# Mutating an antibody Fv against a muconolactone isomerase domain

The target was a muconolactone isomerase domain-containing protein from a Myxococcales bacterium.

Target sequence: MRFLVISRQKPGLNDTQKQGLYQAVTAFHTNPGAVKVEADYALADRSGSYSVVDVPDRATLDAKMAAFAPFVTTEVLEVMPAAQG

Starting Fv, with each chain numbered sequentially: VH: DVQLQESGPSLVKPSQTLSLTCSVTGDSISSLFISWIRKFPGNRLEYMGYVFYLGITFYNPSLKSRISITRDTSKNQYYLDLNSVTTEDTATYYCANLFGGYWGQGTLVTVSA VL: DIVLTQSPATLSVTPGNSVSLSCRASQSVGDYLHWYQQKSHESPRLLIKANNQRVSGIPSRFSGSGSGTDFTLSINSVETEDFGMYFCQQLFISNITFGGGTKLEIK

All structures and outcomes here were computed by prediction, and none was measured in an assay.

## Step 1: heavy-chain F33Y and I56F

Heavy-chain Phe33, in CDR-H1, lay against the target's Val25 and His29, while Ile56, in CDR-H2, touched its Gln9 and Lys18. With both mutated, the design ranked better and became the best so far.

Tyr33 kept the old ring's partners, and Phe56 met target Arg46 as the Fv repositioned. New hydrogen bonds joined heavy-chain Gly55 to target Arg46, heavy-chain Phe99 to Thr30, and light-chain Tyr32 to Gln23. An aromatic ring can pair well with arginine, but neither mutation could be credited alone.

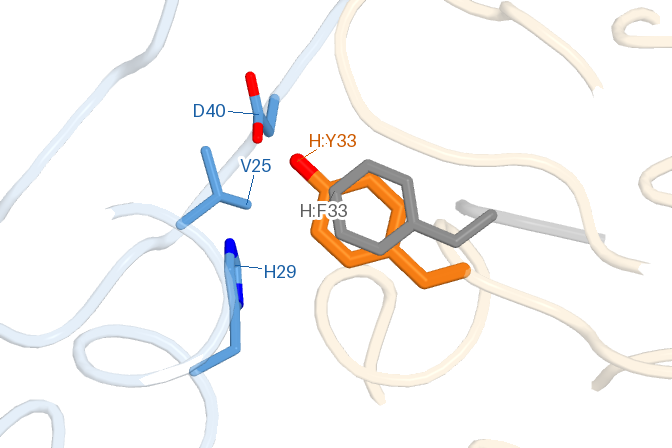
Heavy-chain F33Y near target Val25, His29 and Asp40, with the old side chain gray, the new one orange and target residues blue. In every panel, a dashed line is a polar contact in that particular model; a bond that most other predictions lack is treated as absent in the text.

## Step 2: heavy-chain G55A and light-chain A50S

The backbone of heavy-chain Gly55 hydrogen-bonded to target Arg46, and light-chain Ala50 grazed Thr30 and Asn31. The variant ranked far worse.

It could not be placed reliably on the target. Glycine may permit a CDR-H2 turn that alanine strains, although A50S could also have been responsible.

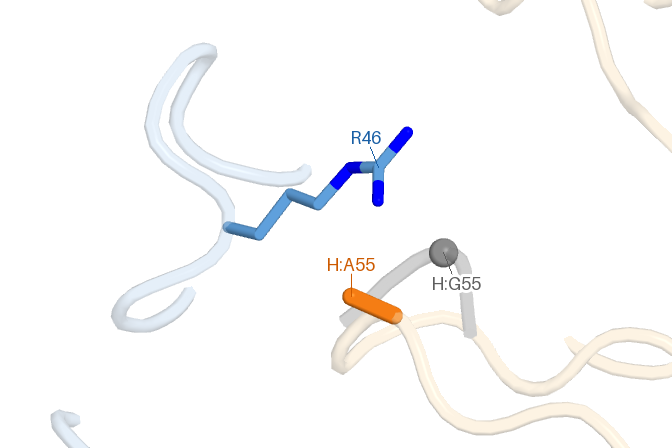
Heavy-chain G55A beside target Arg46.

## Step 3: light-chain Y32R and I96Y

Light-chain Tyr32, in CDR-L1, rested on target Gln23 and Thr26 and hydrogen-bonded to the Gln23 backbone. Ile96 only skimmed target Tyr22. These mutations were predicted to impair binding severely.

No dependable arrangement of the complex emerged. A flexible, charged arginine may replace a flat ring poorly, or Tyr96 may have crowded CDR-L3.

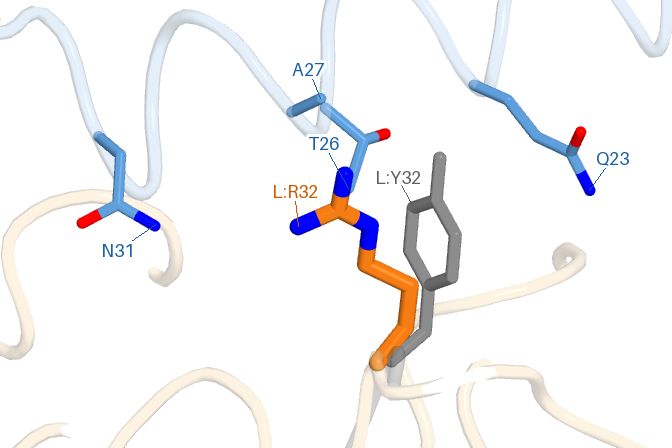
Light-chain Y32R, laid onto the earlier pose, near target Gln23, Thr26, Ala27 and Asn31.

## Step 4: light-chain S94P

Light-chain Ser94, in CDR-L3, now touched only target Tyr22. Proline here was predicted to improve binding and was carried forward.

Pro94 kept that contact, and heavy-chain Ile29 reached target Pro32. Proline restricts the backbone and offers a nonpolar ring to aromatic neighbours, so it probably steadied the loop against Tyr22.

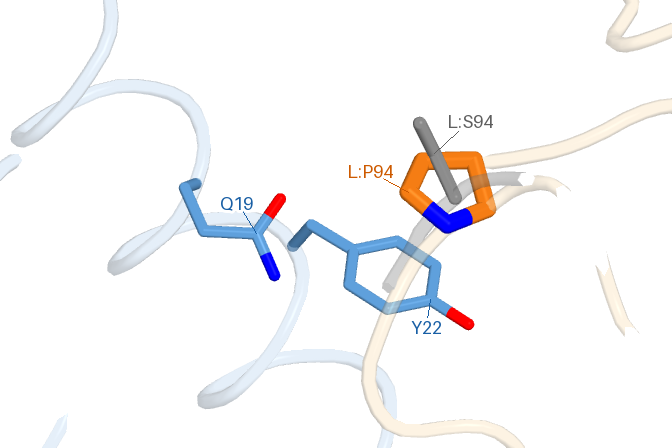
Light-chain S94P beside target Gln19 and Tyr22.

## Step 5: heavy-chain F52T and light-chain P94A

Heavy-chain Phe52 covered target Tyr22 and Val25, and light-chain Pro94 also met Tyr22. Their joint replacement ranked far below the best design so far.

The Fv moved, and Thr52 had no lasting contact. Ala94 retained Tyr22 and gained a backbone hydrogen bond to target Gln19. Losing aromatic cover on the helix, loosening CDR-L3, or both could explain the decline.

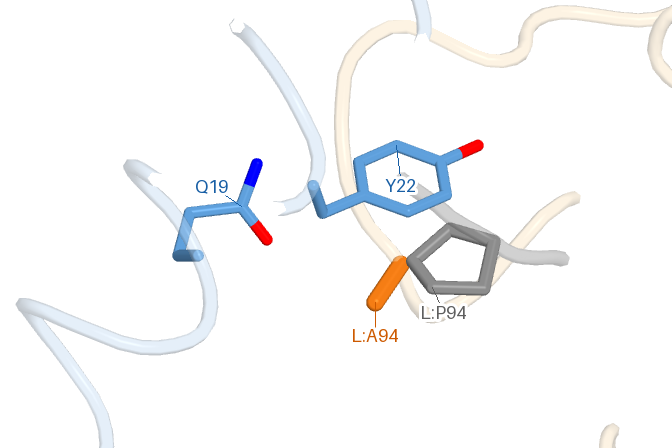
Light-chain P94A beside target Gln19 and Tyr22.

## Step 6: heavy-chain G100L and light-chain F92L

Heavy-chain Gly100, in CDR-H3, lay at the edge of target His29. Light-chain Phe92 leaned on target Gln23, its backbone hydrogen-bonding to Gln19 and Gln23. With leucine at both positions, the design ranked worse.

Leu100 added no real contact, while Leu92 lost the hydrogen bonds and scarcely reached Gln23. Bonds to target Arg46 and Thr30 also disappeared, suggesting a generally looser fit.

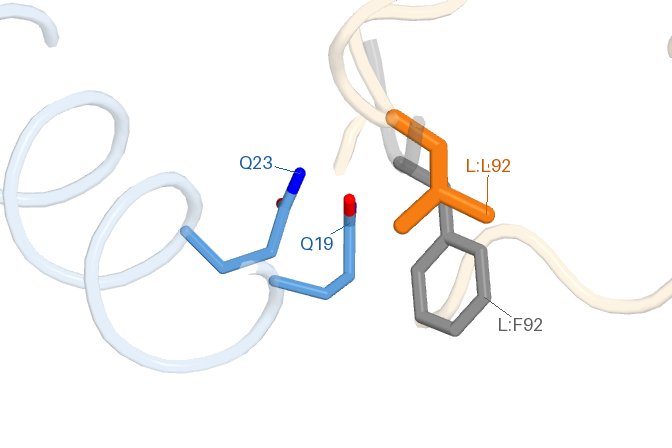
Light-chain F92L beside target Gln19 and Gln23.

## Step 7: heavy-chain Y33I and F52R

Between them, heavy-chain Tyr33 and Phe52 covered target Tyr22, Val25 and His29. Exchanging both was predicted to impair binding greatly.

Ile33 retained only His29, and Arg52 just brushed Val25. This largely nonpolar helix face probably suits broad rings better than a smaller branched residue and a charge.

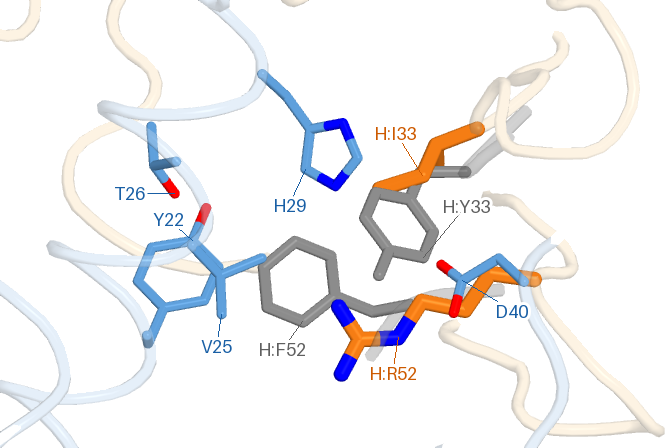
Heavy-chain Y33I and F52R near target Tyr22, Val25, Thr26, His29 and Asp40.

## Step 8: light-chain H34Q and I93T

Light-chain His34 made glancing contact with target Thr30, and the Ile93 backbone hydrogen-bonded to Tyr22. This pair of mutations ranked far worse.

Thr93 preserved the bond and Gln34 made no stable contact, so local changes explained little. The heavy chain lost hydrogen bonds to target Arg46 and Thr30, hinting that the original residues helped support the loops.

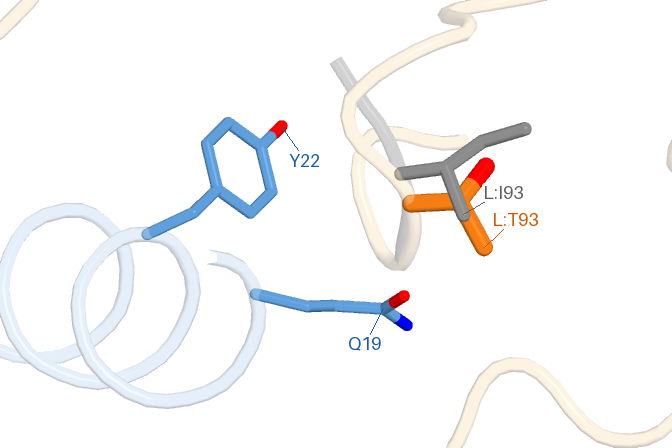
Light-chain I93T beside target Gln19 and Tyr22.

## Step 9: heavy-chain I29F and Y33H

Heavy-chain Ile29 sat against target Pro32 and Val37, and Tyr33 against Val25 and His29. Predicted binding was greatly impaired in the variant.

Phe29 exchanged Pro32 for target His29, while His33 lost Val25. Heavy-chain Tyr53 also left target Leu21, and Leu54 left Arg46. Extra bulk at 29, or a smaller, more polar ring at 33, may have unseated CDR-H2.

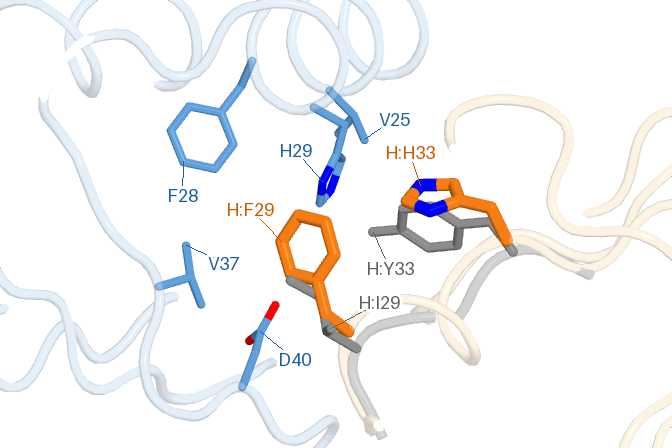
Heavy-chain I29F and Y33H, with the old binder laid onto the new pose, near target Val25, Phe28, His29, Val37 and Asp40.

## Step 10: heavy-chain L32F and light-chain F92H

Heavy-chain Leu32 touched target His29 and Asp40, and light-chain Phe92 engaged Gln19 and Gln23. The variant ranked about the same and was not adopted.

Phe32 found no consistent partner. His92, unlike the earlier leucine, kept the backbone hydrogen bonds, and it added a side-chain bond to Gln23. A flat ring may suffice there, although gains and losses could have cancelled.

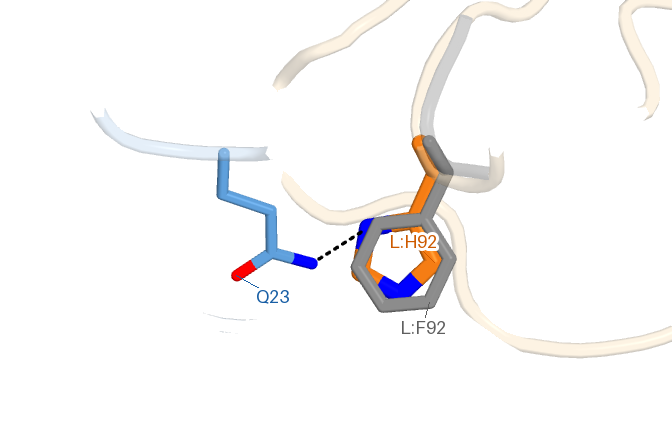
Light-chain F92H beside target Gln23.

## Step 11: heavy-chain S28L and Y50S

Heavy-chain Ser28 hydrogen-bonded to the backbone of target Val37, and Tyr50 was marginally in contact with Tyr22. The double mutant ranked better, becoming the best design so far.

Leu28 spread along the target strand at Val37, Glu38 and Ala39, while Ser50 made no persistent contact. Heavy-chain Leu54 gained target Ala42, though Phe99 lost its bond to Thr30. Nonpolar cover of the strand plausibly outweighed an exposed hydrogen bond, but Y50S may also have contributed.

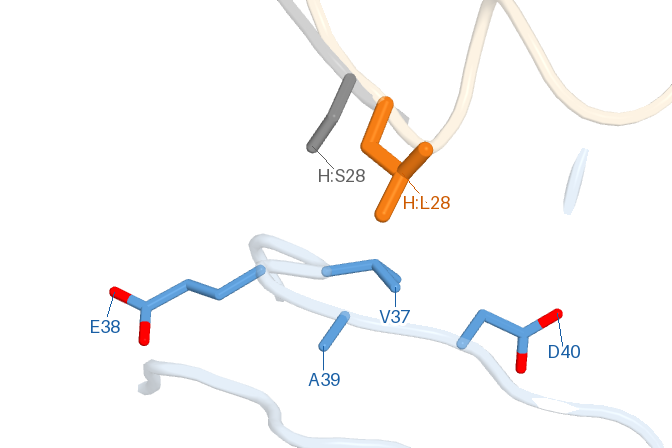
Heavy-chain S28L along target Val37, Glu38, Ala39 and Asp40.

## Step 12: light-chain P94N

Light-chain Pro94 still rested against target Tyr22. Asparagine in its place was predicted to impair binding sharply.

Like alanine earlier, Asn94 kept Tyr22 and formed a backbone hydrogen bond to target Gln19. The Fv nevertheless resettled, and heavy-chain Tyr53 left target Leu21 and Val25. Taken with the serine and alanine variants, this suggested that proline's rigidity mattered more than the extra bond.

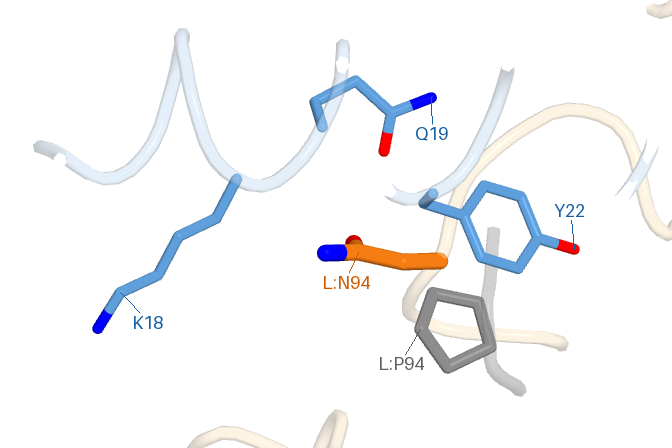
Light-chain P94N near target Lys18, Gln19 and Tyr22.

## Step 13: light-chain L91Q and I93L

The backbones of light-chain Leu91 and Ile93 hydrogen-bonded to target Tyr22, and Leu91 also contacted Thr26. The resulting design ranked far worse.

Neither replacement kept those interactions, and the Fv changed position, taking heavy-chain Tyr33 off target Val25. Polarity at 91 or altered branching at 93 may have reshaped the loop that held Tyr22.

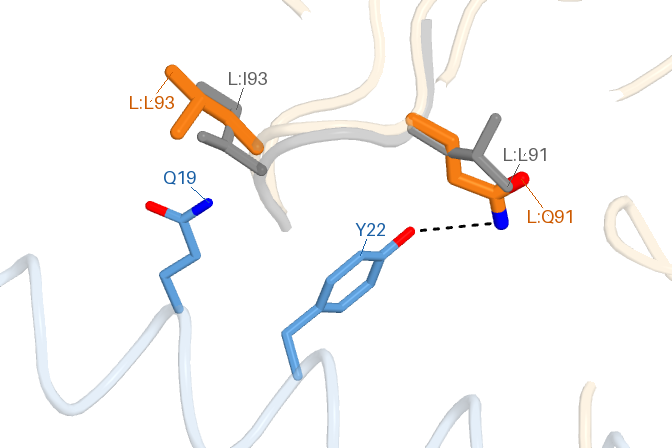
Light-chain L91Q and I93L, with the old binder laid onto the new pose, near target Gln19 and Tyr22.

## Step 14: heavy-chain F52W and G100H

Heavy-chain Phe52 lay against target Tyr22, and Gly100 remained just within reach of His29. Enlarging both produced a far worse ranking.

Trp52 touched Tyr22 and Val25, and His100 hydrogen-bonded to the target's His29 backbone. However, heavy-chain Leu28 lost target Val37 and Glu38, and Ile29 lost Phe28. The added bulk may have levered CDR-H1 away.

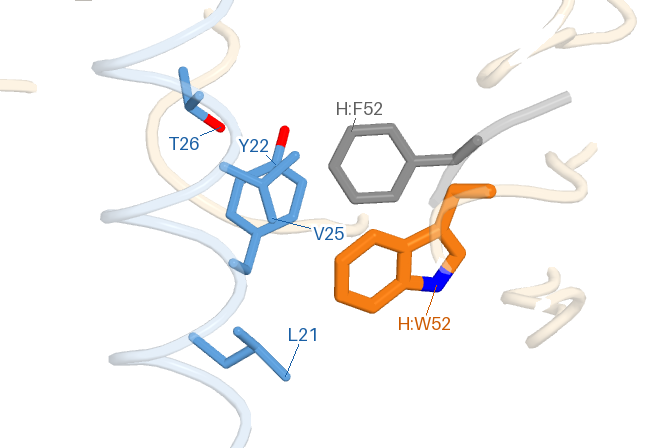
Heavy-chain F52W near target Leu21, Tyr22, Val25 and Thr26.

## Step 15: heavy-chain F56I and light-chain I93P

Heavy-chain Phe56 contacted target Arg46, and light-chain Ile93 bonded to Tyr22 through its backbone. Restoring isoleucine at 56 while placing proline at 93 was predicted to impair binding.

Ile56 moved to target Tyr22. Pro93 touched Tyr22, Gln23 and Thr26 and bonded to Gln19, but backbone bonds from light-chain Leu91 to Tyr22 and Phe92 to Gln19 vanished. Proline may have distorted the loop here, or the loss of the ring beside Arg46 may have been the cost.

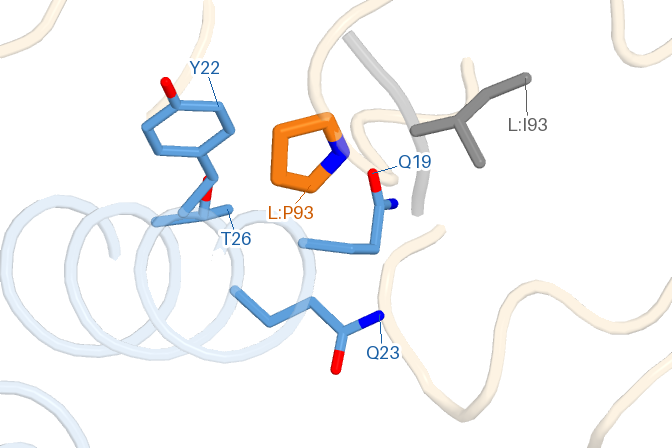
Light-chain I93P near target Gln19, Tyr22, Gln23 and Thr26.

## The resulting design and the target's preferences

The best design overall came from step 11 and carried heavy-chain S28L, F33Y, Y50S and I56F with light-chain S94P. It ranked far better than the start, with a confidently predicted interface.

Final sequence: VH: DVQLQESGPSLVKPSQTLSLTCSVTGDLISSLYISWIRKFPGNRLEYMGSVFYLGFTFYNPSLKSRISITRDTSKNQYYLDLNSVTTEDTATYYCANLFGGYWGQGTLVTVSA VL: DIVLTQSPATLSVTPGNSVSLSCRASQSVGDYLHWYQQKSHESPRLLIKANNQRVSGIPSRFSGSGSGTDFTLSINSVETEDFGMYFCQQLFIPNITFGGGTKLEIK

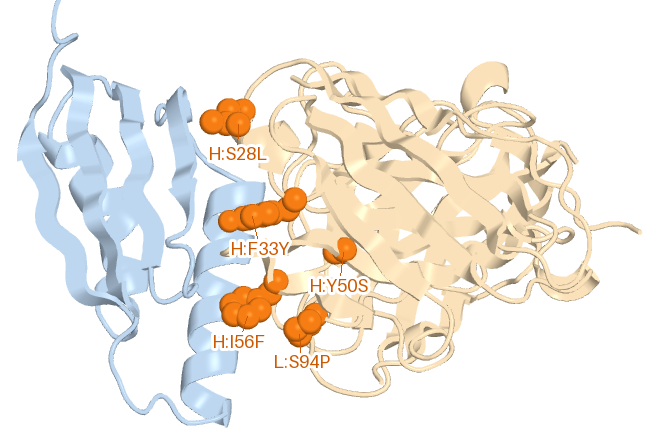
The final complex, with the target pale blue, the binder pale orange and side chains that differ from the start as orange spheres.

The predictions favored aromatic cover of the target helix around Tyr22, Val25 and His29, supplied by heavy-chain Tyr33, Phe52, Tyr53 and Phe99, with light-chain Tyr32 over Gln23 and Thr26. They also favored a firm CDR-L3 whose backbone bonded to target Gln19, Tyr22 and Gln23: leucine at light-chain 91, a flat ring at 92, isoleucine at 93 and proline at 94, the only gain isolated to one mutation. At the edges, they favored aliphatic heavy-chain residues 28 and 29 around target Val37, and Gly55 and Phe56 beside Arg46.

Although mostly tested in pairs, the changes to avoid appeared to be removing the central rings, introducing arginine against the helix, enlarging heavy-chain Phe52 or the glycines at 55 and 100, and replacing light-chain Pro94. A new hydrogen bond did not rescue predicted binding when the surrounding fit was disturbed.